Mutating an antibody against a multi-ubiquitin domain-containing protein

The starting design was an antibody Fv, a pair of heavy and light variable domains, modelled against a multi-ubiquitin domain-containing protein from Nitrososphaera viennensis. Every structure and outcome here came from a computer prediction, with no experimental confirmation.

Target sequence: MVDLTRVTKEKMVFVNGKETPIIEESLTAEEVLERAGFAPTEYALYFSNDSKEKPVKDDKKILKIENGMKLEAVLKKPRDQ

Starting design: VH: QVQLVQSGAEVKKPGSSVKVSCKASGGTFSSGLISWVRQAPGQGLEWMGWIFATFNFANYAQKFQGRVIITADESSNTAYMELNSLKSEDTAVYYCAKPLLYRKDGRILPAYGAFDIWGQGTMVTVSS VL: DIVLTQTPLSLPVSLGDQASISCRSSQSLLFSSGNTYLHWYLQKPGQSPKLLIYKASNRVSGVPDRFSGSGSGTDFTLKISRVEAEDLGVYFCSQGNYGGPITFGAGTKLELK

Structure prediction before any mutation:
């Protein structure tokens, strides 16, 4: 009767509309970007319904993953002109 | 303890298809990635693809894109790998495998590329 | 695809020897998260692969402590401090990435002299 399996619930998130399945309960913004194929050194992660273009706070902080989350990966601003 | 039990060996002609099954027993596999990995006689291992069973969402290695179809049926705890347009080079043992899950900082995480549970393997022989 | 190059391809030993096997990656395996998904397996003839080490240096439960993994970035090593008969077989490394394909080294055959 001991736990024979550790069942994690599979979830689907969307990064720039790209289907990104995740089994972890939580990830950092950097980890989400890497999963979707975006370099965290080049991209910042946003919630899609956020009309302000501020990133998900602190790339190292844990983001709780919920099924159906819609996120955007956006190039980080400062380019040396 | 979860075990992965695969369908039996198959002998196929070039140009045909094979569908190998992988059934989880002693637990479920629907909460984890299932990968398919093959090994030709005397050769190394080749990853073919994986599936998120809940969504029937599969990713394939580029080498197999267009020839392999990986599916899952959660109600029967079974994953399937179908390889089409078989060639003699497809003669191999085909494995299904599950990733290791580990705990870090209160989280349960997969170790991507680390498979701690393997099926027994299914020999597929392609010959005229 | 990330190529994993193992050396040597064959490693003859006597029982009780220390053995050292190298795996070199064509790209750094250090993610910005600090994760390195580089792993080691032993495959004995007629058997499925057995995972020994995950994430460069973590022993799987039940694997003897004579097995150790080390390395970072592109260069990784598996060491066996005292080879026993049950350790003979083919060792290979693998790397994983959620977004990219999983790849394997070609293997190192650990065999008696």
């Amino acid at each position: 009767m001991v736990d024979l399996t550790r069942v994690t619930k599979e979830k689907m998130v969307f990064v720039n509309g790209k289907e990104t399945p995740i089994i972890e309960e939580s990830l950092t913004a950097e980890e989400v970007l890497e999963r979707a194929g975006f370099a965290p050194t080049e991209y910042a992660l946003y919630f899609s319904n956020d009309s302000k273009e501020k990133p998900v706070k602190d790339d190292k902080k844990i983001l709780k993953i919920e099924n159906g989350m819609k996120l955007e990966a956006v190039l980080k601003k400062p380019r040396d002109q | 303890q979860v075990q992965l039990v695969q369908s039996g060996a198959e002998v196929k002609k070039p140009g045909s298809s094979v569908k190998v099954s992988c059934k989880a027993s002693g637990g479920t596999f629907s909460s984890g990635l299932i990968s398919w990995v093959r090994q030709a006689p005397g050769q190394g291992l080749e990853w073919m693809g994986w599936i998120f069973a809940t969504f029937n969402f599969a990713n394939y290695a580029q080498k197999f894109q267009g020839r392999v179809i990986i599916t899952a049926d959660e109600s029967s705890n079974t994953a399937y790998m179908e390889l089409n347009s078989l060639k003699s080079e497809d003669t191999a043992v085909y494995y299904c495998a599950k990733p290791l899950l580990y705990r870090k900082d209160g989280r349960i995480l997969p170790a991507y590329g680390a498979f701690d549970i393997w099926g027994q393997g299914t020999m597929v022989t392609v010959s005229s | 695809d990330i190529v994993l190059t193992q050396t040597p391809l064959s490693l003859p030993v006597s029982l009780g020897d220390q053995a050292s096997i190298s795996c070199r990656s064509s790209q750094s395996l250090l993610f910005s998260s600090g994760n390195t998904y580089l792993h080691w397996y032993l495959q004995k003839p007629g058997q499925s692969p057995k995972l020994l080490i995950y994430k460069a240096s973590n022993r799987v439960s039940g694997v003897p402590d004579r097995f150790s993994g080390s390395g970072s970035g592109t260069d990784f090593t598996l060491k066996i401090s005292r080879v026993e008969a049950e350790d003979l077989g083919v060792y290979f490394c693998s790397q994983g990435n959620y977004g990219g394909p999983i790849t394997f080294g070609a293997g190192t055959k650990l065999e008696l002299k």

Binder residues carry H: for the heavy chain or L: for the light chain, and target residues have no prefix. Numbering runs sequentially along each chain and follows no antibody scheme.

At the start, CDR-H2 laid H:F52, H:F55 and H:F57 across the target's E10, K11, M12, E19 and P21 to I23, while H:T54 hydrogen-bonded to E10. In CDR-H3, H:R107 formed a salt bridge with E31, H:I108 rested on T8, and H:Y112 hydrogen-bonded to E24 and R35. The light chain met the helix carrying E31, E34 and R35 through L:S32, L:S33 and L:Y98. This was the first working design, meaning the best so far, on which the next mutant was built.

Mutant 1. H:Y112F — predicted call: no difference. Removing the hydroxyl cost the hydrogen bonds to E24 and R35, but the ring stayed against R35, and L:S33 gained hydrogen bonds to E34. The hydroxyl was apparently dispensable, or its loss was offset. The mutation was not kept.

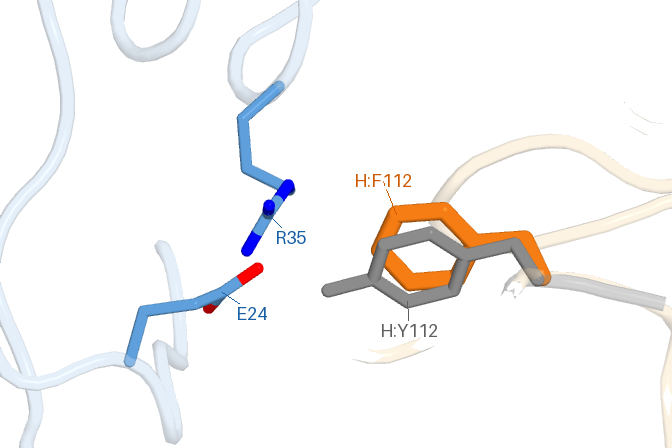
H:Y112F beside E24 and R35, with the old side chain gray, the new one orange and target residues blue. Throughout, dashed lines are the polar contacts of just the one model drawn; some don't hold up in repeat predictions, and the text doesn't count them.

Mutant 2. For H:S30N + L:S32G, binding was expected to be weaker than the working design's. H:S30 had only grazed E10, whereas L:S32 had hydrogen-bonded to E34. Glycine has no hydroxyl and makes a loop more flexible, either of which might have hurt, but the mutant could not be placed reliably enough to tell. Both mutations were dropped.

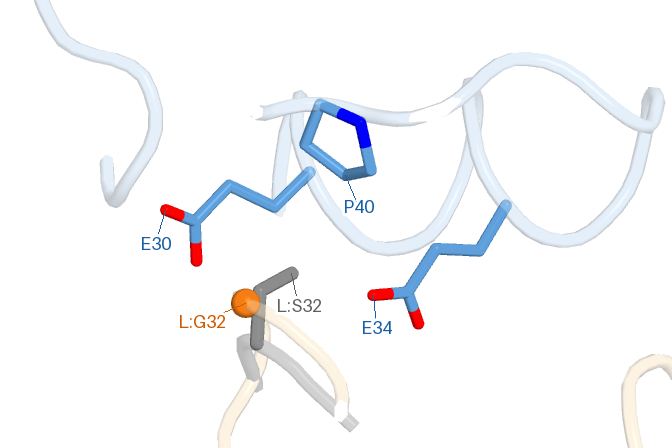
L:S32G with the target's E30, E34 and P40.

Mutant 3. With H:L101Y + H:R103E, the prediction was that the binder might well bind just as before. Leucine had brushed I23; the larger tyrosine lay against both L4 and I23. Glutamate formed a salt bridge with R6, where arginine had lacked a steady partner. These gains may have been cancelled as H:S31 lost its packing with T8 and H:R107 with I62. The working design stood.

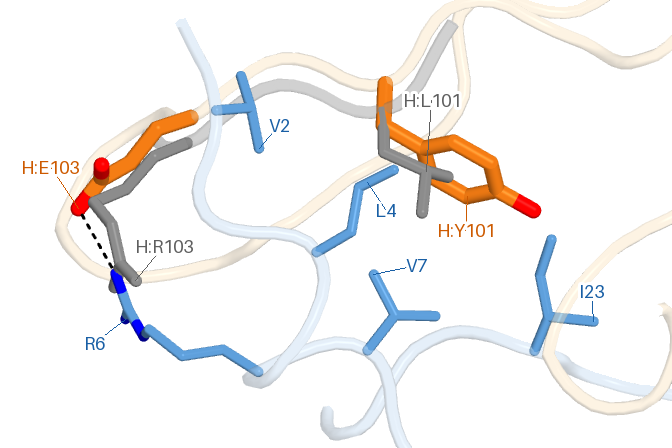
H:L101Y + H:R103E near the target's L4, R6 and I23.

Mutant 4. What H:F57L + H:R107V did to predicted binding was reduce it. The pair removed an aromatic ring from E19 and P21, along with an arginine that had paired with E31, hydrogen-bonded to the S26 backbone and leaned on I62. The new arrangement was uncertain, and either loss could have been responsible. Neither mutation was kept.

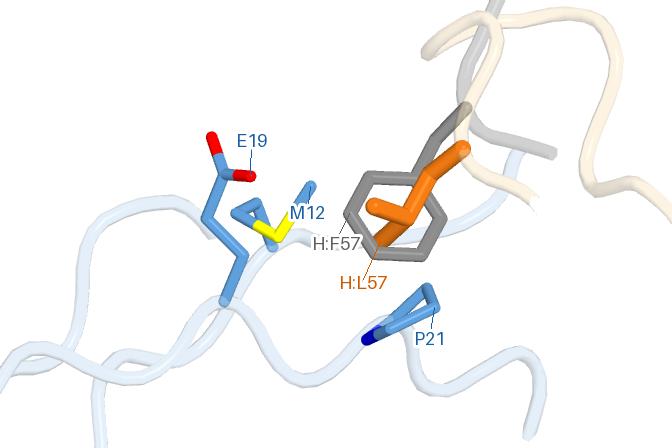
H:F57L with the target's M12, E19 and P21.

Mutant 5. The computed interface for H:I108E was likely worse than the working design's. Isoleucine had rested against T8, and the glutamate mutant gave no dependable structure. A plausible reading is that this spot suited a nonpolar side chain, since a carboxylate is costly to pull out of water. Isoleucine stayed.

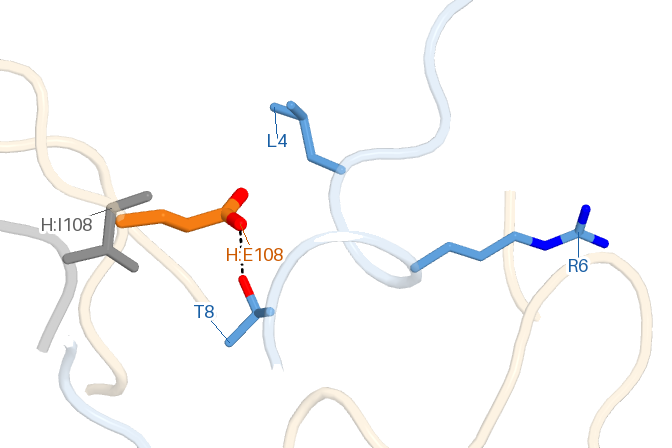
H:I108E near the target's L4, R6 and T8.

Mutant 6. With H:Y112F + L:N35K applied, binding was predicted to be maintained. Phenylalanine again stayed against R35 without the tyrosine's hydrogen bonds. Lysine turned a faint contact with E31 into a salt bridge, a sensible match for an acidic helix, yet the pair brought no net benefit and was set aside.

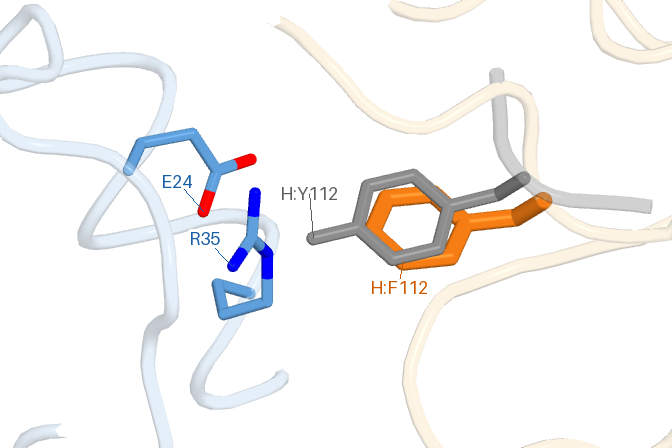
H:Y112F with the target's E24 and R35.

Mutant 7. H:I108Q + L:Y98E — predicted call: worse. Glutamine put a polar group where isoleucine had met T8. Glutamate replaced a tyrosine that had lain against P21 and R35 and hydrogen-bonded to the P21 backbone. Lost packing at either site could explain the result, though the new contacts were too uncertain to read. The pair was discarded.

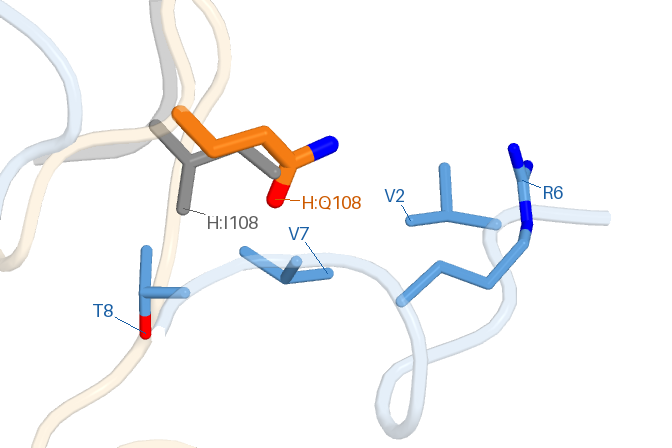
H:I108Q among the target's V2, R6, V7 and T8.

Mutant 8. For H:S30N alone, binding was expected to be on par with the working design's. Serine had skimmed E10, and asparagine only skimmed T5, T8, K9 and E10, while L:S33 gained hydrogen bonds to E34. The mutation was not kept, but its neutrality pointed to L:S32G as the likelier cause of the decline in mutant 2.

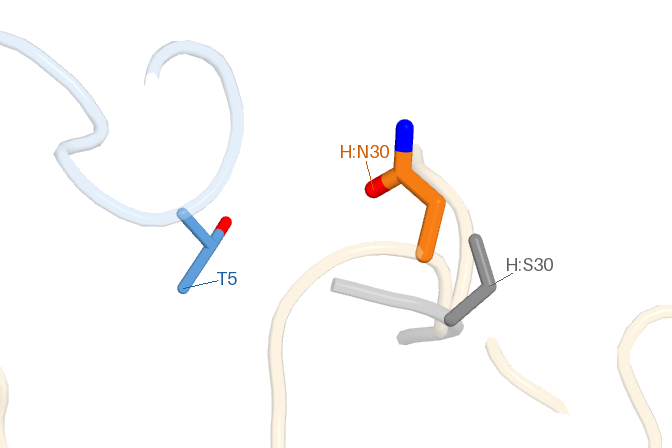
H:S30N beside the target's T5.

Mutant 9. With L:F31L, the prediction was that the binder might well hold the target more avidly. Neither residue at this CDR-L1 position made a steady target contact, and L:Y98 lost its packing against P21, so the contacts did not explain the gain. L:F31L entered the working design.

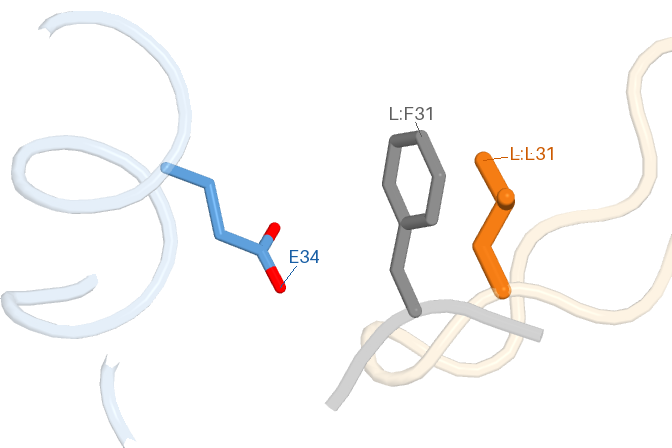
L:F31L near the target's E34.

Mutant 10. What H:T28V did to predicted binding was improve it. Threonine in CDR-H1 had lightly touched T5 and R6; valine, similar in shape but nonpolar, grazed only T5. Elsewhere, L:Y98 settled back against P21. With so little local change, the benefit may have been indirect. The mutation was carried forward.

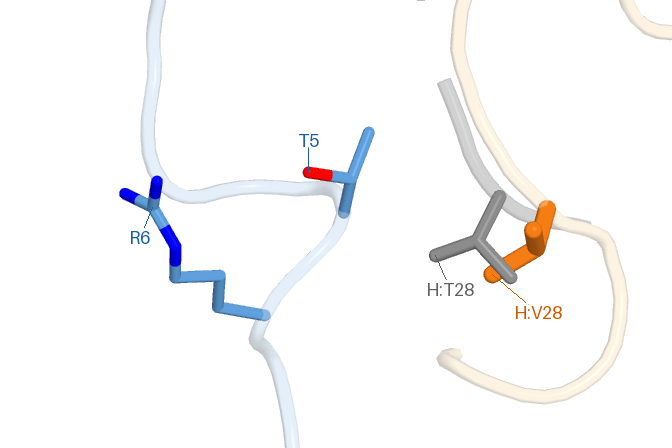
H:T28V with the target's T5 and R6.

Mutant 11. The computed interface for H:P110S + L:G99N was likely better than the working design's. Proline had lain against I23 and E24. Serine kept the I23 contact and made a backbone hydrogen bond to E24, plausibly through the amide hydrogen that proline lacks. In CDR-L3, asparagine just reached G37, where glycine had made no steady contact. H:W50 also met P21 and H:F57 met M12, although H:R107 and H:Y112 lost their hydrogen bonds and H:E74 came near the like-charged E10. Both mutations were kept, with their separate contributions unknown.

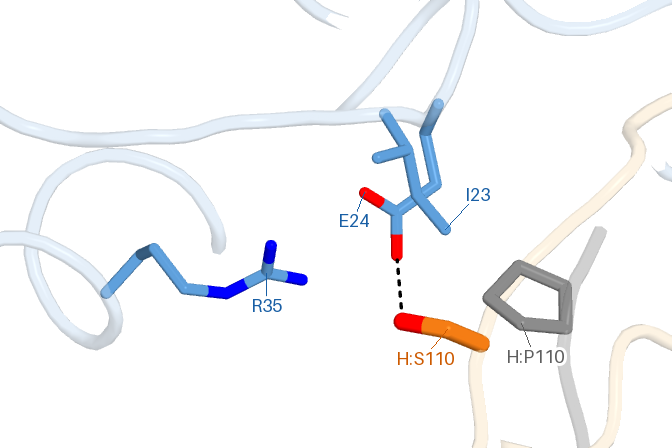
H:P110S beside the target's I23, E24 and R35.

Mutant 12. With H:R107Y + L:S33R applied, binding was predicted to be sharply reduced. Tyrosine lay against S26 and I62 but gave up the salt bridge to E31. The new light-chain arginine paired with E31 and touched T28, at the cost of serine's contact with E30 and hydrogen bonds to E34. L:S32 shifted from P40 toward E30 and gained a hydrogen bond to E34. Supplying the charge from another loop apparently could not replace the original arrangement, and the pair was dropped.

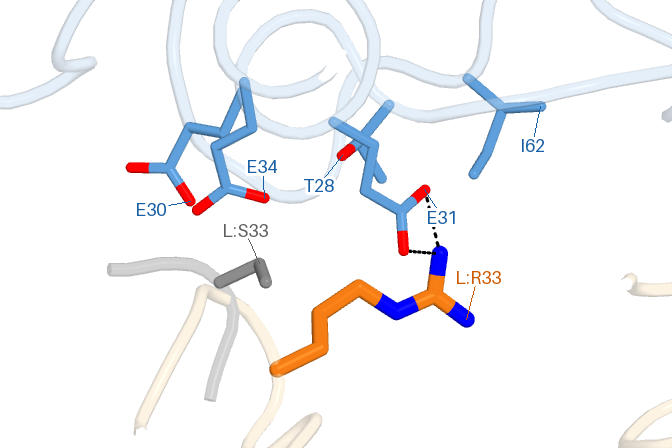
L:S33R among the target's T28, E30, E31 and E34.

Mutant 13. H:F52Y — predicted call: worse. Tyrosine kept the ring's contacts with E10, P21, I22 and I23 and added a hydrogen bond to the P21 backbone, so the contacts alone did not explain the decline. Perhaps burying the hydroxyl cost more than its bond returned. Phenylalanine stayed.

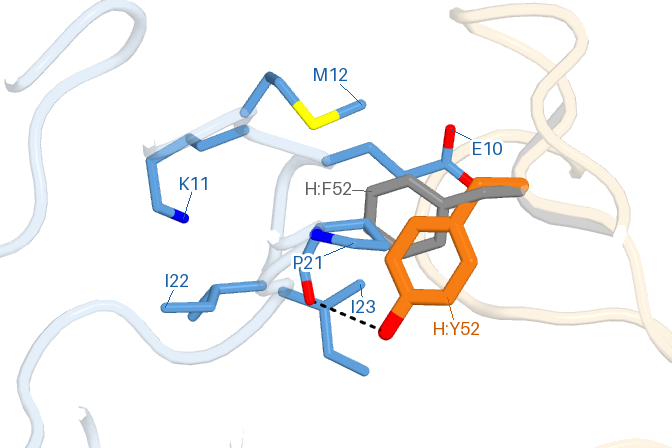
H:F52Y with the target's E10, P21, I22 and I23.

Mutant 14. For H:V28D, binding was expected to match the working design's. Valine had been just within reach of T5 and R6. Aspartate made no lasting contact, even with the positive R6, and H:L101 lost its packing against I23. This peripheral position evidently did not require a hydrophobic side chain, but valine was retained.

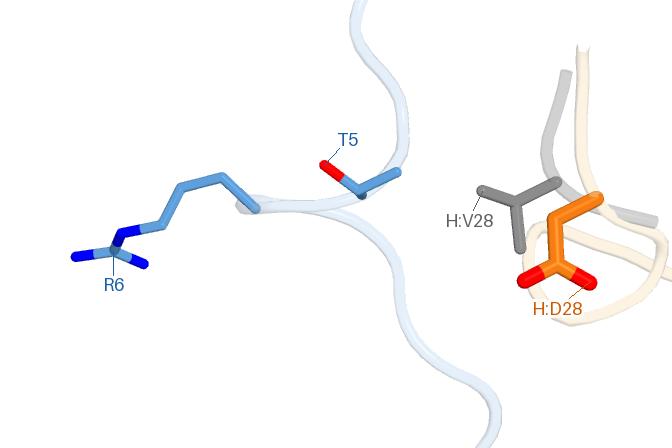
H:V28D near the target's T5 and R6.

Mutant 15. With H:G26E, the prediction was that the binder might well bind as before. Glycine's backbone hydrogen bond to R6 disappeared, and glutamate found no steady partner. H:E74 also ceased to sit close to E10, so relief of that repulsion may have balanced the loss. The working design was unchanged.

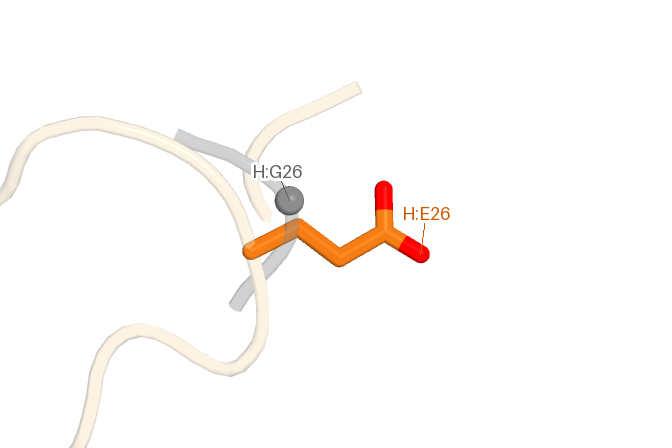
H:G26E, with no target residue close enough to be drawn.

Mutant 16. What H:S110L + L:S32T did to predicted binding was improve it. Leucine kept the backbone hydrogen bond to E24 but lost serine's packing against I23. Threonine, like the serine before it, made a backbone hydrogen bond to E34 and rested on P40. The contacts offered no clear explanation for the gain, and neither mutation was tested alone. Both joined the working design.

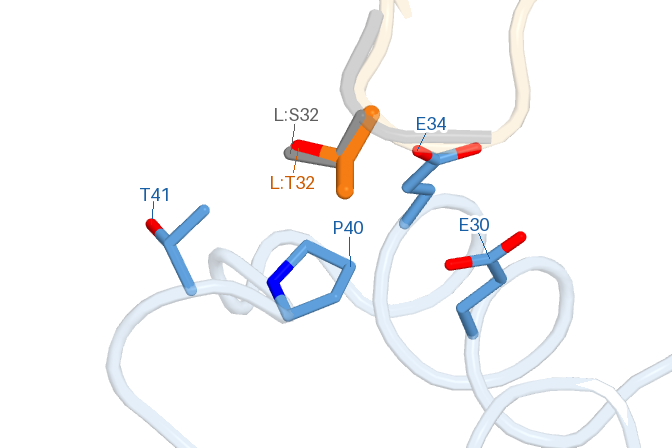
L:S32T with the target's E30, E34, P40 and T41.

Mutant 17. The computed interface for H:L101S + H:R107S was likely far worse than the working design's. H:L101 had nestled against L4 and T5, whereas serine merely brushed I23. H:S107 lost the E31 salt bridge and found nothing in its place. Both serines were probably too short to reach the old partners, and new contacts from H:L110 to I23 and L:N35 to E31 did not make up the difference. The pair was discarded.

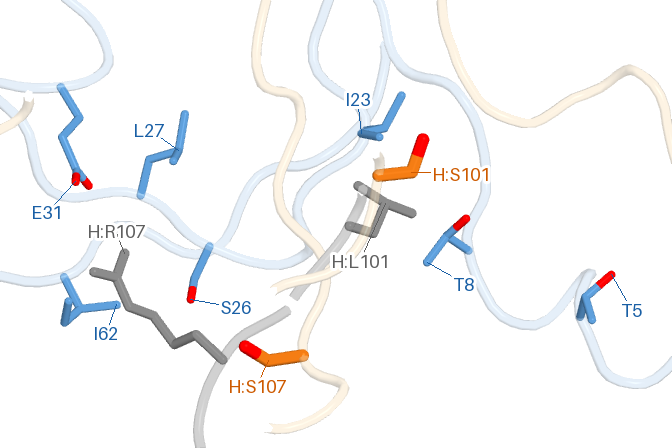
H:L101S + H:R107S near the target's T5, I23, S26 and E31.

Mutant 18. With H:F52M + L:Y98H applied, binding was predicted to be maintained. Methionine kept the contacts with E10 and P21 but lost I22. Histidine lay against E34 and R35 without tyrosine's hydrogen bond to R35. New packing of H:L109 on E24 and H:L110 on I23 may have compensated. Neither mutation was kept.

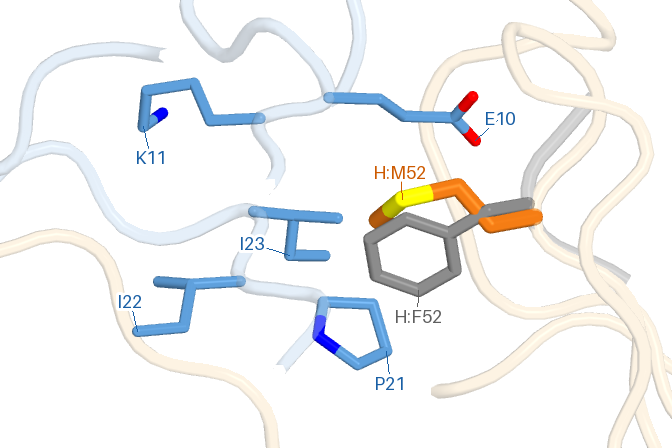
H:F52M with the target's E10, P21, I22 and I23.

The best design overall was mutant 16, which differed from the start by H:T28V + H:P110L + L:F31L + L:S32T + L:G99N. It was predicted to bind far better than the starting design, with moderate confidence in the modelled interface.

Final design: VH: QVQLVQSGAEVKKPGSSVKVSCKASGGVFSSGLISWVRQAPGQGLEWMGWIFATFNFANYAQKFQGRVIITADESSNTAYMELNSLKSEDTAVYYCAKPLLYRKDGRILLAYGAFDIWGQGTMVTVSS VL: DIVLTQTPLSLPVSLGDQASISCRSSQSLLLTSGNTYLHWYLQKPGQSPKLLIYKASNRVSGVPDRFSGSGSGTDFTLKISRVEAEDLGVYFCSQGNYNGPITFGAGTKLELK

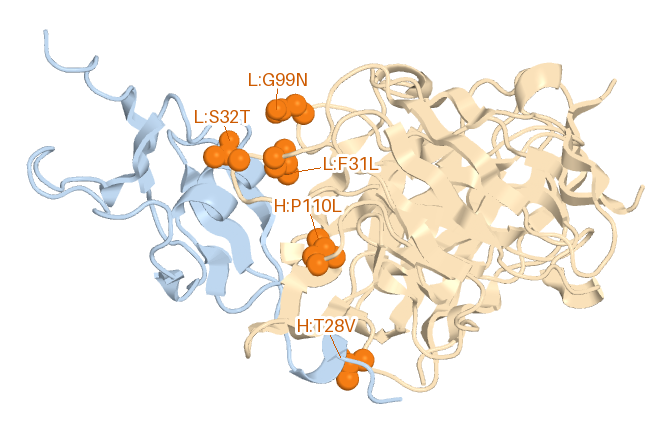
The final complex, with the target pale blue, the binder pale orange and the side chains that differ from the start as orange spheres.

The predictions favored a binder that combined nonpolar packing with well-placed partners for the target's glutamates. H:W50, H:F52, H:F55 and H:F57 covered the surface around M12 and P21, while H:L101 and H:I108 covered the stretch from L4 to T8. On the polar side, H:T54 bonded to E10, H:R107 supplied a long, positive side chain for E31, and the small H-bonding residues L:T32 and L:S33 held E34. An aromatic ring at L:98 lay against R35.

The predicted gains came from modest changes around those anchors: leucine at L:31, valine at H:28 (where aspartate did about as well), and paired mutations that included threonine at L:32, asparagine at L:99 and a non-proline residue at H:110 whose backbone could bond to E24.

The predictions disfavored glutamate at H:108 and tyrosine at H:52, and probably glycine at L:32. Every mutant that replaced H:R107 also fared worse, although each carried a second mutation. Extra salt bridges and hydrogen bonds did not reliably help, so the predictions favored keeping the existing packing and the H:R107 link to E31 over trading them for new polar contacts.